# Point mutations in a minibinder directed at 3,4-dihydroxy-2-butanone 4-phosphate synthase

The surface that the binder covered on bacterial 3,4-dihydroxy-2-butanone 4-phosphate synthase was built mostly from loops, which presented a mixture of nonpolar side chains, charged groups and exposed backbone.

Target sequence: MDFDTVEKAIEDIREGRMVIVADDEDRENEGDLVMAAAKVTPDHVNFMTKYGRGLICVALTDERADALDLPLMTQRNTDPQETAFTISVDAHRRFGVTTGISAQDRAKTIEVLTSLNSDPSDLRRPGHIFPLRAKPGGVLRRVGQTEASVDLARMADLPPVGVICEILNEDGTMARRRELKDFAVEHGLRFITVAQMVHISSQKPESYNALLRLNFQRSLESSTS

Starting binder, 90 residues: GDDDYDNLSPEDKARMRAFIEAAFAMQLEDIEDAKAANPNVPQEDFDRWKGEFLRAARKTMAKGATMKGFKKAYVVFMKAIQLIEEAGAQ

Folding the sequences together gives this model.
């Protein structure tokens, strides 16, 4: 199966388009619609609702989630594969939000989650948008779409906030690689994997610097000889 | 994934159940609000679409209130909203 390059996906993300990100076939074997939260419009939310059909989640850094008082749903970190849900949210009515379910209301909620000027009182709890906490270190720490969406936004020079929506078939089952490829062709979307993102990220200077610090630490441990 | 549910502590299972229950209650209110905003939608159609959501929600709660079940019910919920709004626009 031919995937697009991560570089082409980053260009699409930067321009406010969605891409499909698939995880490994021997993990969940799922695909998500992914875009940068800073570029979301009501039309994007409507598209995700009609064609993706999954929950619309917003992947945040720990710092952003803490600033908005969005604690983890689970209190113990015993499984590195666990998706890090928080309580769901809607933007406060002062932003023009009513029930919170419309495409316009959900786009506004995503905007509030993305803005550095927002604080916890700008959100109602629960709501219709599902924040997730991305692990520090991104796809190198956890090989998942949550981390990939934040990494893609960052690589596109946008606020490090991702929007993801799992792609389900009309019958509610998860779309798999062949169905995801058909979806990508039908809607003109780039199709990449988290594995491709891990490869690219492992070659970046930050990853090289982390490796250097690990090797330096190992040198300190052996220097007493 | 829903494989992670079996590894959750009892406290985490209870928190997830409470989260899902609250979400279903809110989604039911959303369905009722959509009908109220579209009074021309035939009652029979509304009752059918609402009923499909309630069946999915009850199934999820009976099977341990997993995120997998919640995601399936969410598809039914959003379809119900879409159908009510489309019928109301007629």
């Amino acid at each position: 199966m031919d995937f697009d390059t991560v570089e082409k996906a980053i260009e699409d993300i930067r321009e406010g388009r969605m891409v499909i990100v698939a995880d490994d076939e021997d993990r969940e074997n799922e695909g998500d619609l992914v875009m940068a939260a800073a570029k979301v419009t009501p039309d994007h939310v409507n598209f995700m609702t009609k064609y993706g059909r999954g929950l619309i989640c917003v992947a945040l850094t720990d710092e952003r989630a803490d600033a908005l008082d969005l604690p983890l749903m689970t209190q113990r970190n015993t499984d590195p594969q666990e998706t890090a849900f928080t309580i769901s949210v809607d933007a406060h009515r002062r932003f023009g939000v009513t029930t919170g379910i419309s495409a316009q209301d959900r786009a506004k909620t995503i905007e509030v989650l993305t803005s550095l000027n927002s604080d916890p009182s700008d959100l109602r709890r629960p709501g219709h948008i599902f924040p997730l906490r991305a692990k520090p270190g991104g796809v190198l720490r956890r090989v998942g779409q949550t981390e990939a969406s934040v990494d893609l936004a960052r690589m596109a020079d946008l606020p490090p906030v991702g929007v993801i929506c799992e792609i389900l078939n009309e019958d509610g089952t998860m779309a798999r690689r062949r169905e995801l490829k058909d979806f990508a062709v039908e809607h003109g979307l780039r199709f990449i994997t988290v594995a491709q993102m891990v490869h690219i990220s492992s070659q970046k200077p930050e990853s090289y610097n982390a490796l250097l610090r690990l090797n330096f630490q190992r040198s300190l441990e052996s220097s007493t000889s | 994934g829903d494989d992670d549910y079996d590894n959750l502590s009892p406290e985490d299972k209870a928190r997830m159940r409470a989260f899902i229950e609250a979400a279903f209650a809110m989604q039911l209110e959303d369905i009722e609000d959509a009908k109220a905003a579209n009074p021309n939608v035939p009652q029979e159609d509304f009752d059918r679409w609402k009923g499909e959501f309630l069946r999915a929600a009850r199934k999820t709660m009976a099977k341990g209130a997993t995120m997998k079940g919640f995601k399936k019910a969410y598809v039914v919920f959003m379809k119900a909203i879409q159908l009510i709004e489309e019928a109301g626009a007629q």

Helix 1 of the binder ran across target residues M73 to Q75, I87, S88 and P126 to H128. Helix 3 faced target G54, L55, F85, I101, R106 and E166, and both helices reached target F130. All structures and outcomes described here came from prediction, not from measurement. Each mutant was built from, and compared with, the current lead, meaning the best design up to that point.

## 1. D4I

Applied to the starting design, D4I was predicted to be binding-neutral. In the binder's N-terminal loop, D4 had lain near the like charge of target D79. Isoleucine removed that pairing and rested against target D79 and E82, while binder D30 gained contact with target I101. These changes brought no clear benefit, and the mutation was not kept.

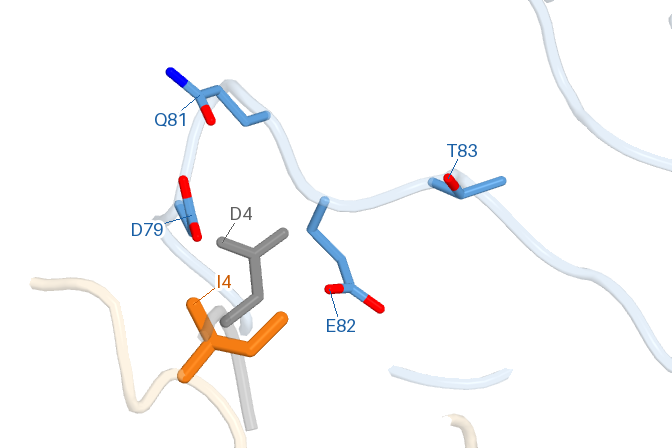
D4I with target D79, Q81, E82 and T83, showing the old side chain in gray, the new one in orange and target residues in blue. The close-ups each come from a single predicted structure, whose polar contacts are dashed; only those that persist from model to model count as bonds in the text.

## 2. F19S

F19S, when placed in the current lead, caused a large unfavorable shift in predicted binding. F19, on binder helix 1, had nestled among target M73, I87, S88 and F130. The serine mutant could not be placed reliably on the target, probably because a small polar side chain left this largely nonpolar patch unfilled. F19 was retained.

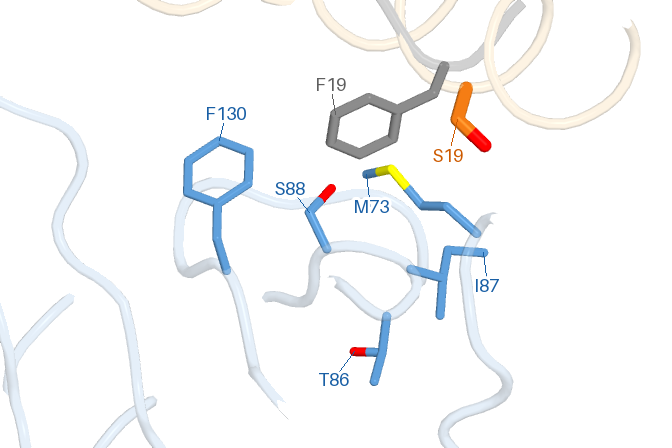
F19S with target M73, T86, I87, S88 and F130.

## 3. F77I

Adding F77I to the binder was expected to make binding much weaker. The ring of F77, on helix 3, had leaned on target loop residue I101, and the mutant had no well-defined binding mode. Isoleucine is also hydrophobic, so its shorter reach or branched shape may have been responsible. The lead was unchanged.

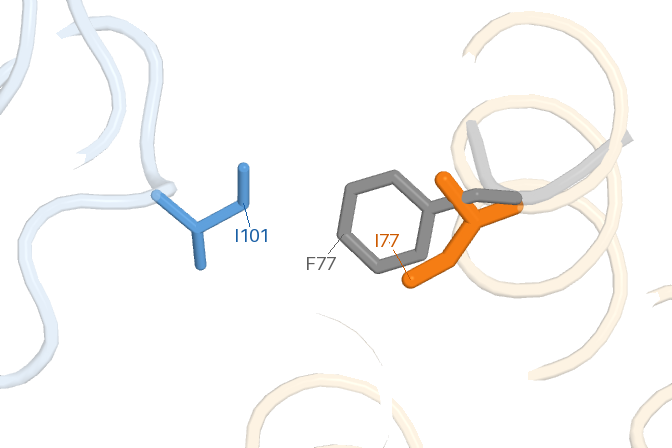
F77I, superimposed on the earlier design's pose, with target I101.

## 4. K71L

In the current lead, K71L strongly disfavored modelled binding. K71, on binder helix 3, had lain against target L55 and formed a salt bridge with target E166. Leucine offers nonpolar surface but cannot pair with a carboxylate, a plausible reason why no dependable complex emerged. Lysine was kept.

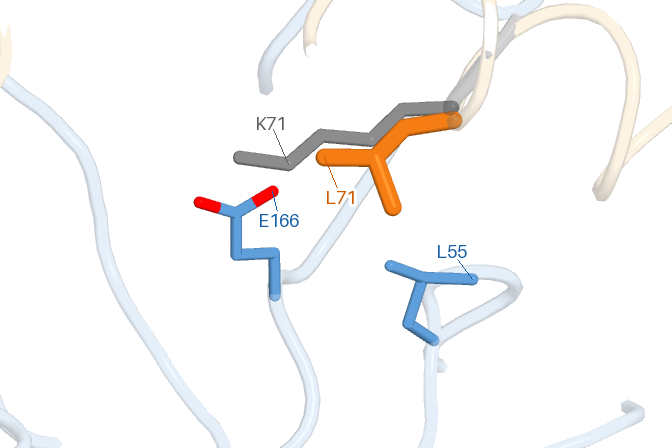
K71L, overlaid on the earlier design's pose, with target L55 and E166.

## 5. F70I

F70I shifted computed binding sharply for the worse. On binder helix 3, F70 had spanned target L55, in a loop, and target F130, in a strand. The mutant's position on the target was uncertain, suggesting that a compact aliphatic group could not bridge these residues as the phenyl ring had. It was not carried forward.

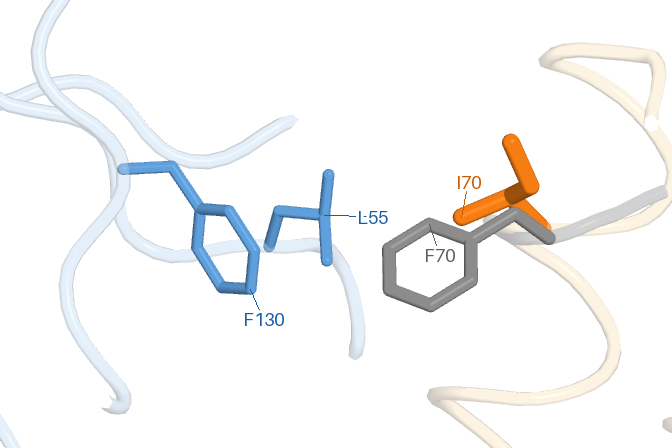
F70I, superimposed on the earlier design's pose, with target L55 and F130.

## 6. Y74H

Introducing Y74H was predicted to make binding weaker. Y74, on binder helix 3, had covered target G54 and L55 and hydrogen-bonded to target R106. Histidine preserved only the L55 contact, presumably because its smaller ring could not reach as far as tyrosine and its hydroxyl. Y74 stayed in the lead.

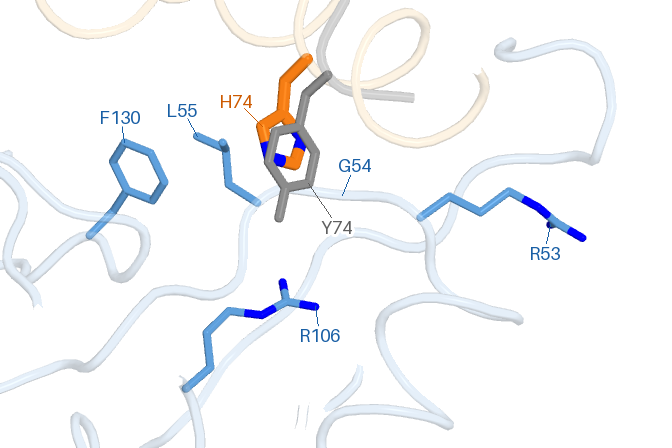
Y74H with target R53, G54, L55, R106 and F130.

## 7. F19W

Applied to the current lead, F19W favored predicted binding. Tryptophan kept the contacts of this helix 1 position with target M73 and F130, exchanged those with I87 and S88 for F85, and added a hydrogen bond to the backbone of target T86. An indole combines a broad nonpolar face with an NH donor, which likely suited a hydrophobic patch bordered by exposed backbone. This mutant became the current lead.

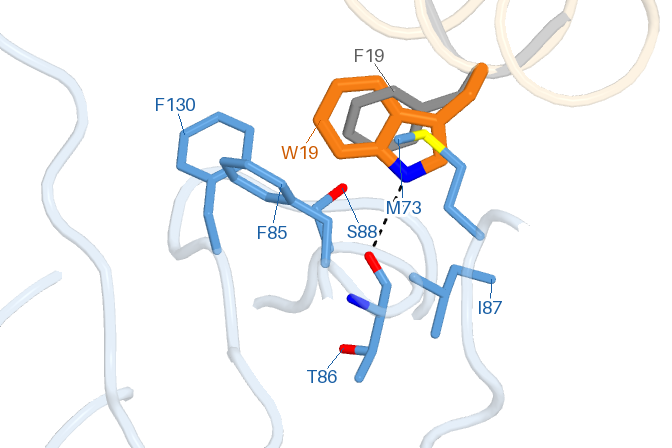
F19W with target M73, F85, T86, I87, S88 and F130.

## 8. F77M

F77M, when placed in the F19W lead, shifted modelled binding very unfavorably. The helix 3 phenylalanine had met target I101, whereas the methionine mutant gave no trustworthy arrangement. Together with F77I, this suggested that neither a flexible nor a branched nonpolar chain could stand in for the flat ring. The mutation was dropped.

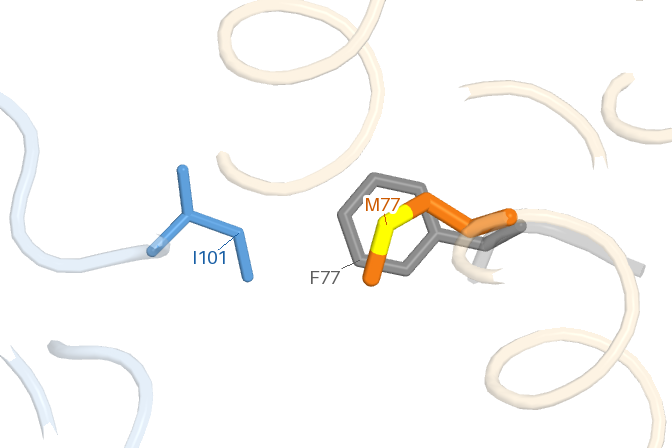
F77M, overlaid on the earlier design's pose, with target I101.

## 9. D12Y

Adding D12Y was expected to weaken binding greatly. D12, on binder helix 1, had touched target T74 and hydrogen-bonded to the backbone of target Q75 and R76. With tyrosine, the binder could not be positioned with confidence. A bulky ring was probably a poor substitute for a short carboxylate tucked against this loop, and D12 was retained.

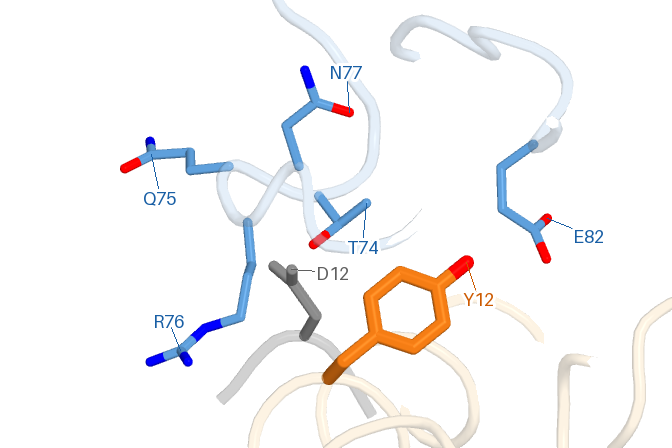
D12Y with target T74, Q75, R76, N77 and E82.

## 10. Y74H in the F19W background

Applied to the F19W lead, Y74H strongly disfavored computed binding. Here the binder's tyrosine had contacted target F130 as well as G54 and L55, while still hydrogen-bonding to R106. Histidine again reached only L55. The additional loss of F130 may explain why the penalty was larger than in mutant 6. The lead did not change.

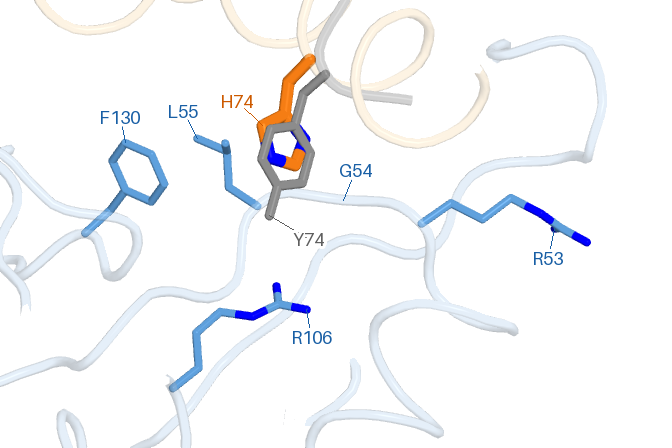
Y74H beside target R53, G54, L55, R106 and F130.

## 11. R15D

R15D, when placed in the current lead, favorably shifted predicted binding. In that lead, R15 on helix 1 had only grazed target M73 and Q75. Aspartate settled against target T74 and hydrogen-bonded to the Q75 backbone, while binder D12 gave up its own bond to that backbone. A short hydrogen-bond acceptor apparently fitted this loop better than a long, flexible cation. F19W/R15D became the current lead.

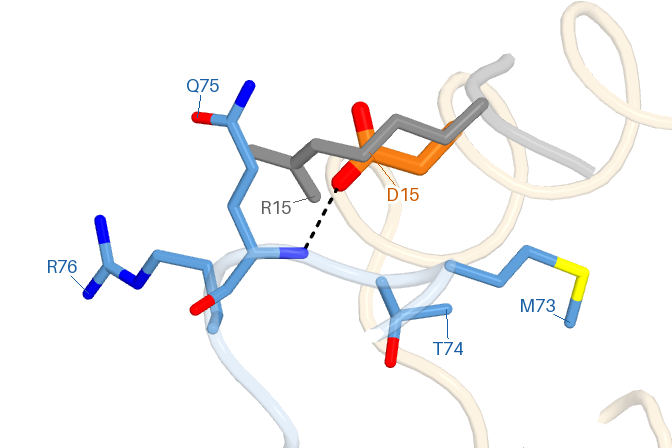
R15D with target M73, T74, Q75 and R76.

## 12. Q82R

With Q82R added to the binder, binding was expected to be about the same. Neither glutamine nor arginine at this helix 3 position made persistent contact with the target, so the new positive charge seemingly had no partner. The mutation was not adopted.

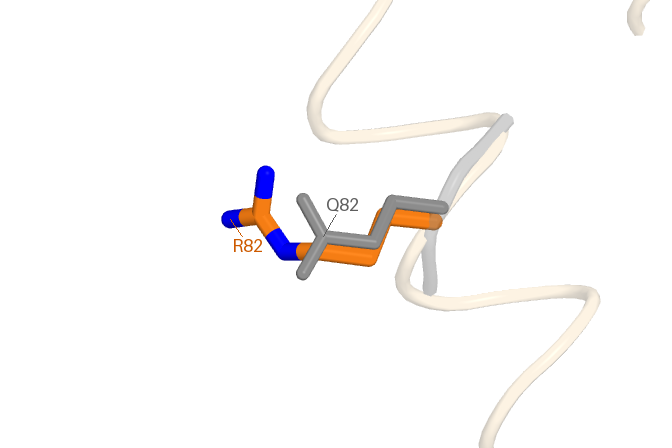
Q82R, with no target residue near enough to be drawn.

## 13. Y74H in the F19W/R15D background

Applied to the F19W/R15D lead, Y74H disfavored modelled binding. Histidine stayed against target L55 but lacked the tyrosine's contact with G54 and its hydrogen bond to R106. Binder D12 regained its bond to the backbone of target Q75, which evidently did not compensate. Tyrosine was thus preferred in all three backgrounds and was kept.

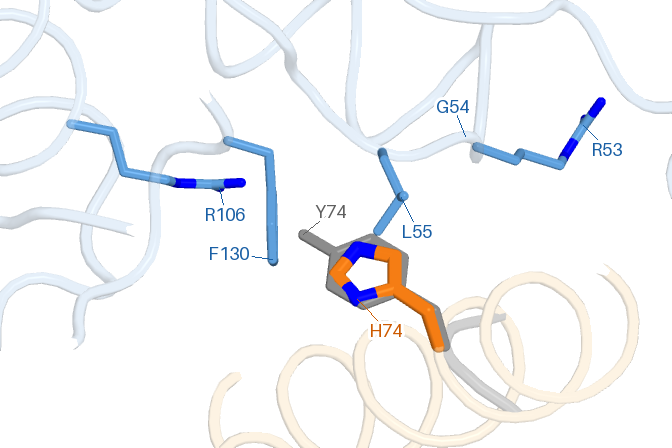
Y74H alongside target R53, G54, L55, R106 and F130.

## 14. F70H

Placing F70H in the current lead produced a large adverse shift in predicted binding. The packing of binder F70 against target L55 and F130 gave way to a poorly defined complex. Histidine is aromatic but smaller and more polar, and isoleucine had been nonpolar but not flat, so the site appeared to call for a ring that was also hydrophobic. F70 remained.

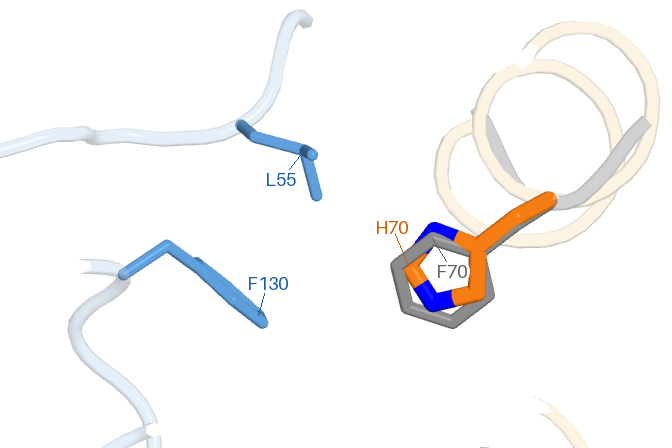
F70H, superimposed on the earlier design's pose, with target L55 and F130.

## 15. Y74L

Adding Y74L was predicted to make binding much weaker. Leucine had neither the ring that had covered target G54 and L55 nor a polar group for target R106, and no reliable placement was found. As with histidine, the loss of reach and of the hydrogen bond offered a likely explanation, although these effects were not separated. The mutant was set aside.

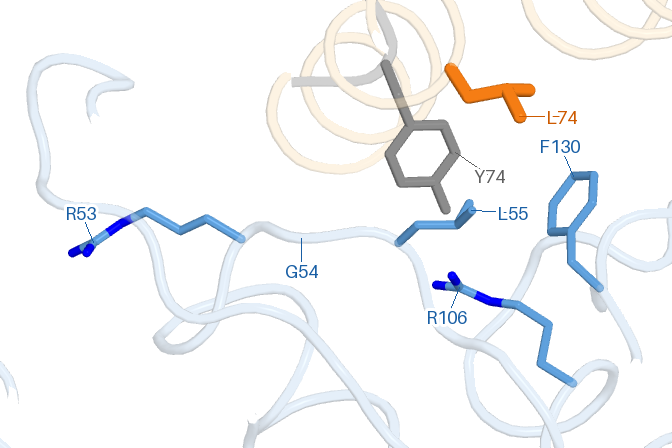
Y74L with target R53, G54, L55, R106 and F130.

## 16. D3P

In the current lead, D3P was computed to be binding-neutral. D3, in the binder's N-terminal loop, had touched the similarly charged target E82, whereas proline made no lasting contact. As with D4I, removing an apparent repulsion achieved little, perhaps because this loop could adjust freely. D3 was left in place.

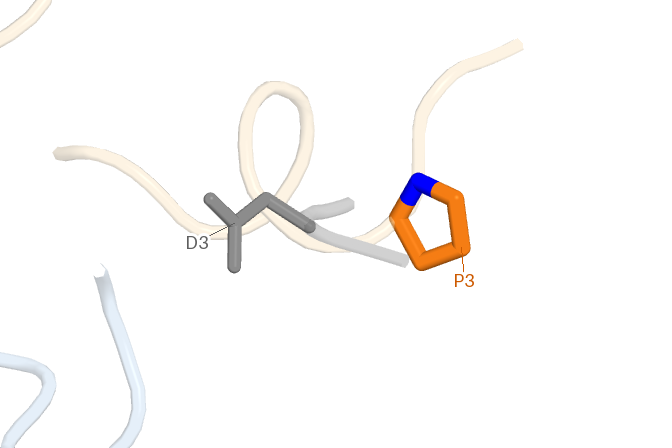
D3P, with the old binder overlaid on the new pose and no target residue near enough to be drawn.

## 17. D15A

D15A, when placed in the current lead, unfavorably shifted modelled binding. Alanine on helix 1 merely brushed target M73, losing the aspartate's contact with T74 and its bond to the Q75 backbone. Binder D12 resumed bonding to that backbone, and binder D4 came near the like charge of target E82. The result suggested that R15D had helped through the aspartate's own contacts, beyond simply removing arginine. D15 was retained.

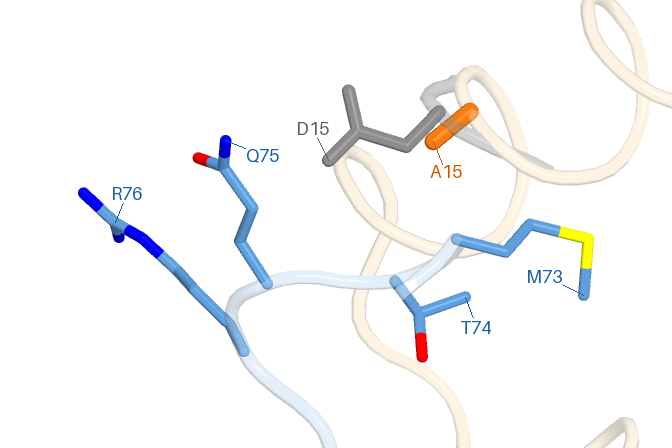
D15A with target M73, T74, Q75 and R76.

## 18. M67F

Adding M67F to the binder was expected to make binding far weaker. M67, on helix 3, had fitted against target M73 and F85, both of which binder W19 also touched. The mutant's binding mode was unresolved, possibly because a rigid ring crowded a space to which methionine could conform. The mutation was not kept.

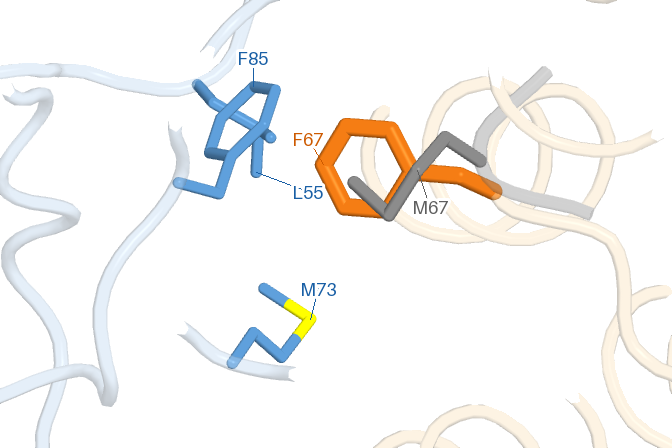
M67F with target L55, M73 and F85.

## Final design and preferences of the target

The best design overall was F19W/R15D. Its complex was modelled with confidence, and its predicted binding was far better than that of the starting design.

Final sequence: GDDDYDNLSPEDKADMRAWIEAAFAMQLEDIEDAKAANPNVPQEDFDRWKGEFLRAARKTMAKGATMKGFKKAYVVFMKAIQLIEEAGAQ

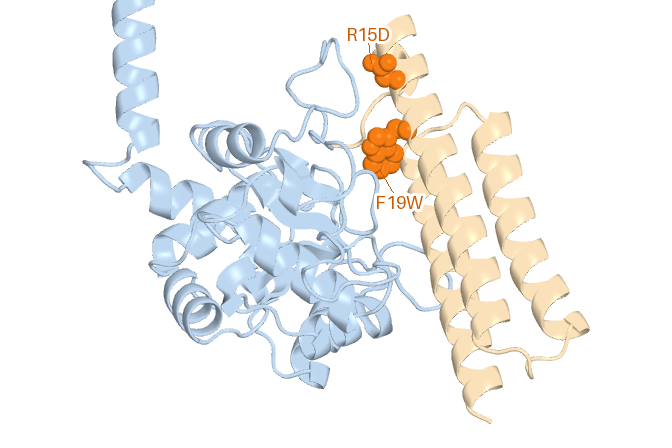
The whole final complex, with the target in pale blue, the binder in pale orange and the side chains that differ from the start as orange spheres.

On binder helix 1, the predictions favored tryptophan at position 19, where it covered target M73, F85 and F130 and bonded to the T86 backbone. They also favored short acidic side chains at positions 12 and 15, facing the target loop around T74. In the final model, binder D15 hydrogen-bonded to the backbone of target Q75, and binder D12 to target T78. Binder M26 and D30 met the target loop around H128 but were not varied.

On helix 3, the predictions favored the original interface residues: flexible methionine at 67, hydrophobic phenyl rings at 70 and 77, lysine at 71 to pair with target E166, and tyrosine at 74 to cover target G54 and L55 while reaching R106.

The changes to avoid, according to these predictions, were replacing interface aromatics with smaller or aliphatic residues, removing the charge at binder position 71, trimming D15 to alanine, and introducing rings at 12 or 67. The mutations tried at binder positions 3, 4 and 82 made little difference. Overall, the modelled surface favored aromatic rings fitted to its nonpolar patches, with hydrogen-bonding groups placed to meet its loop backbone.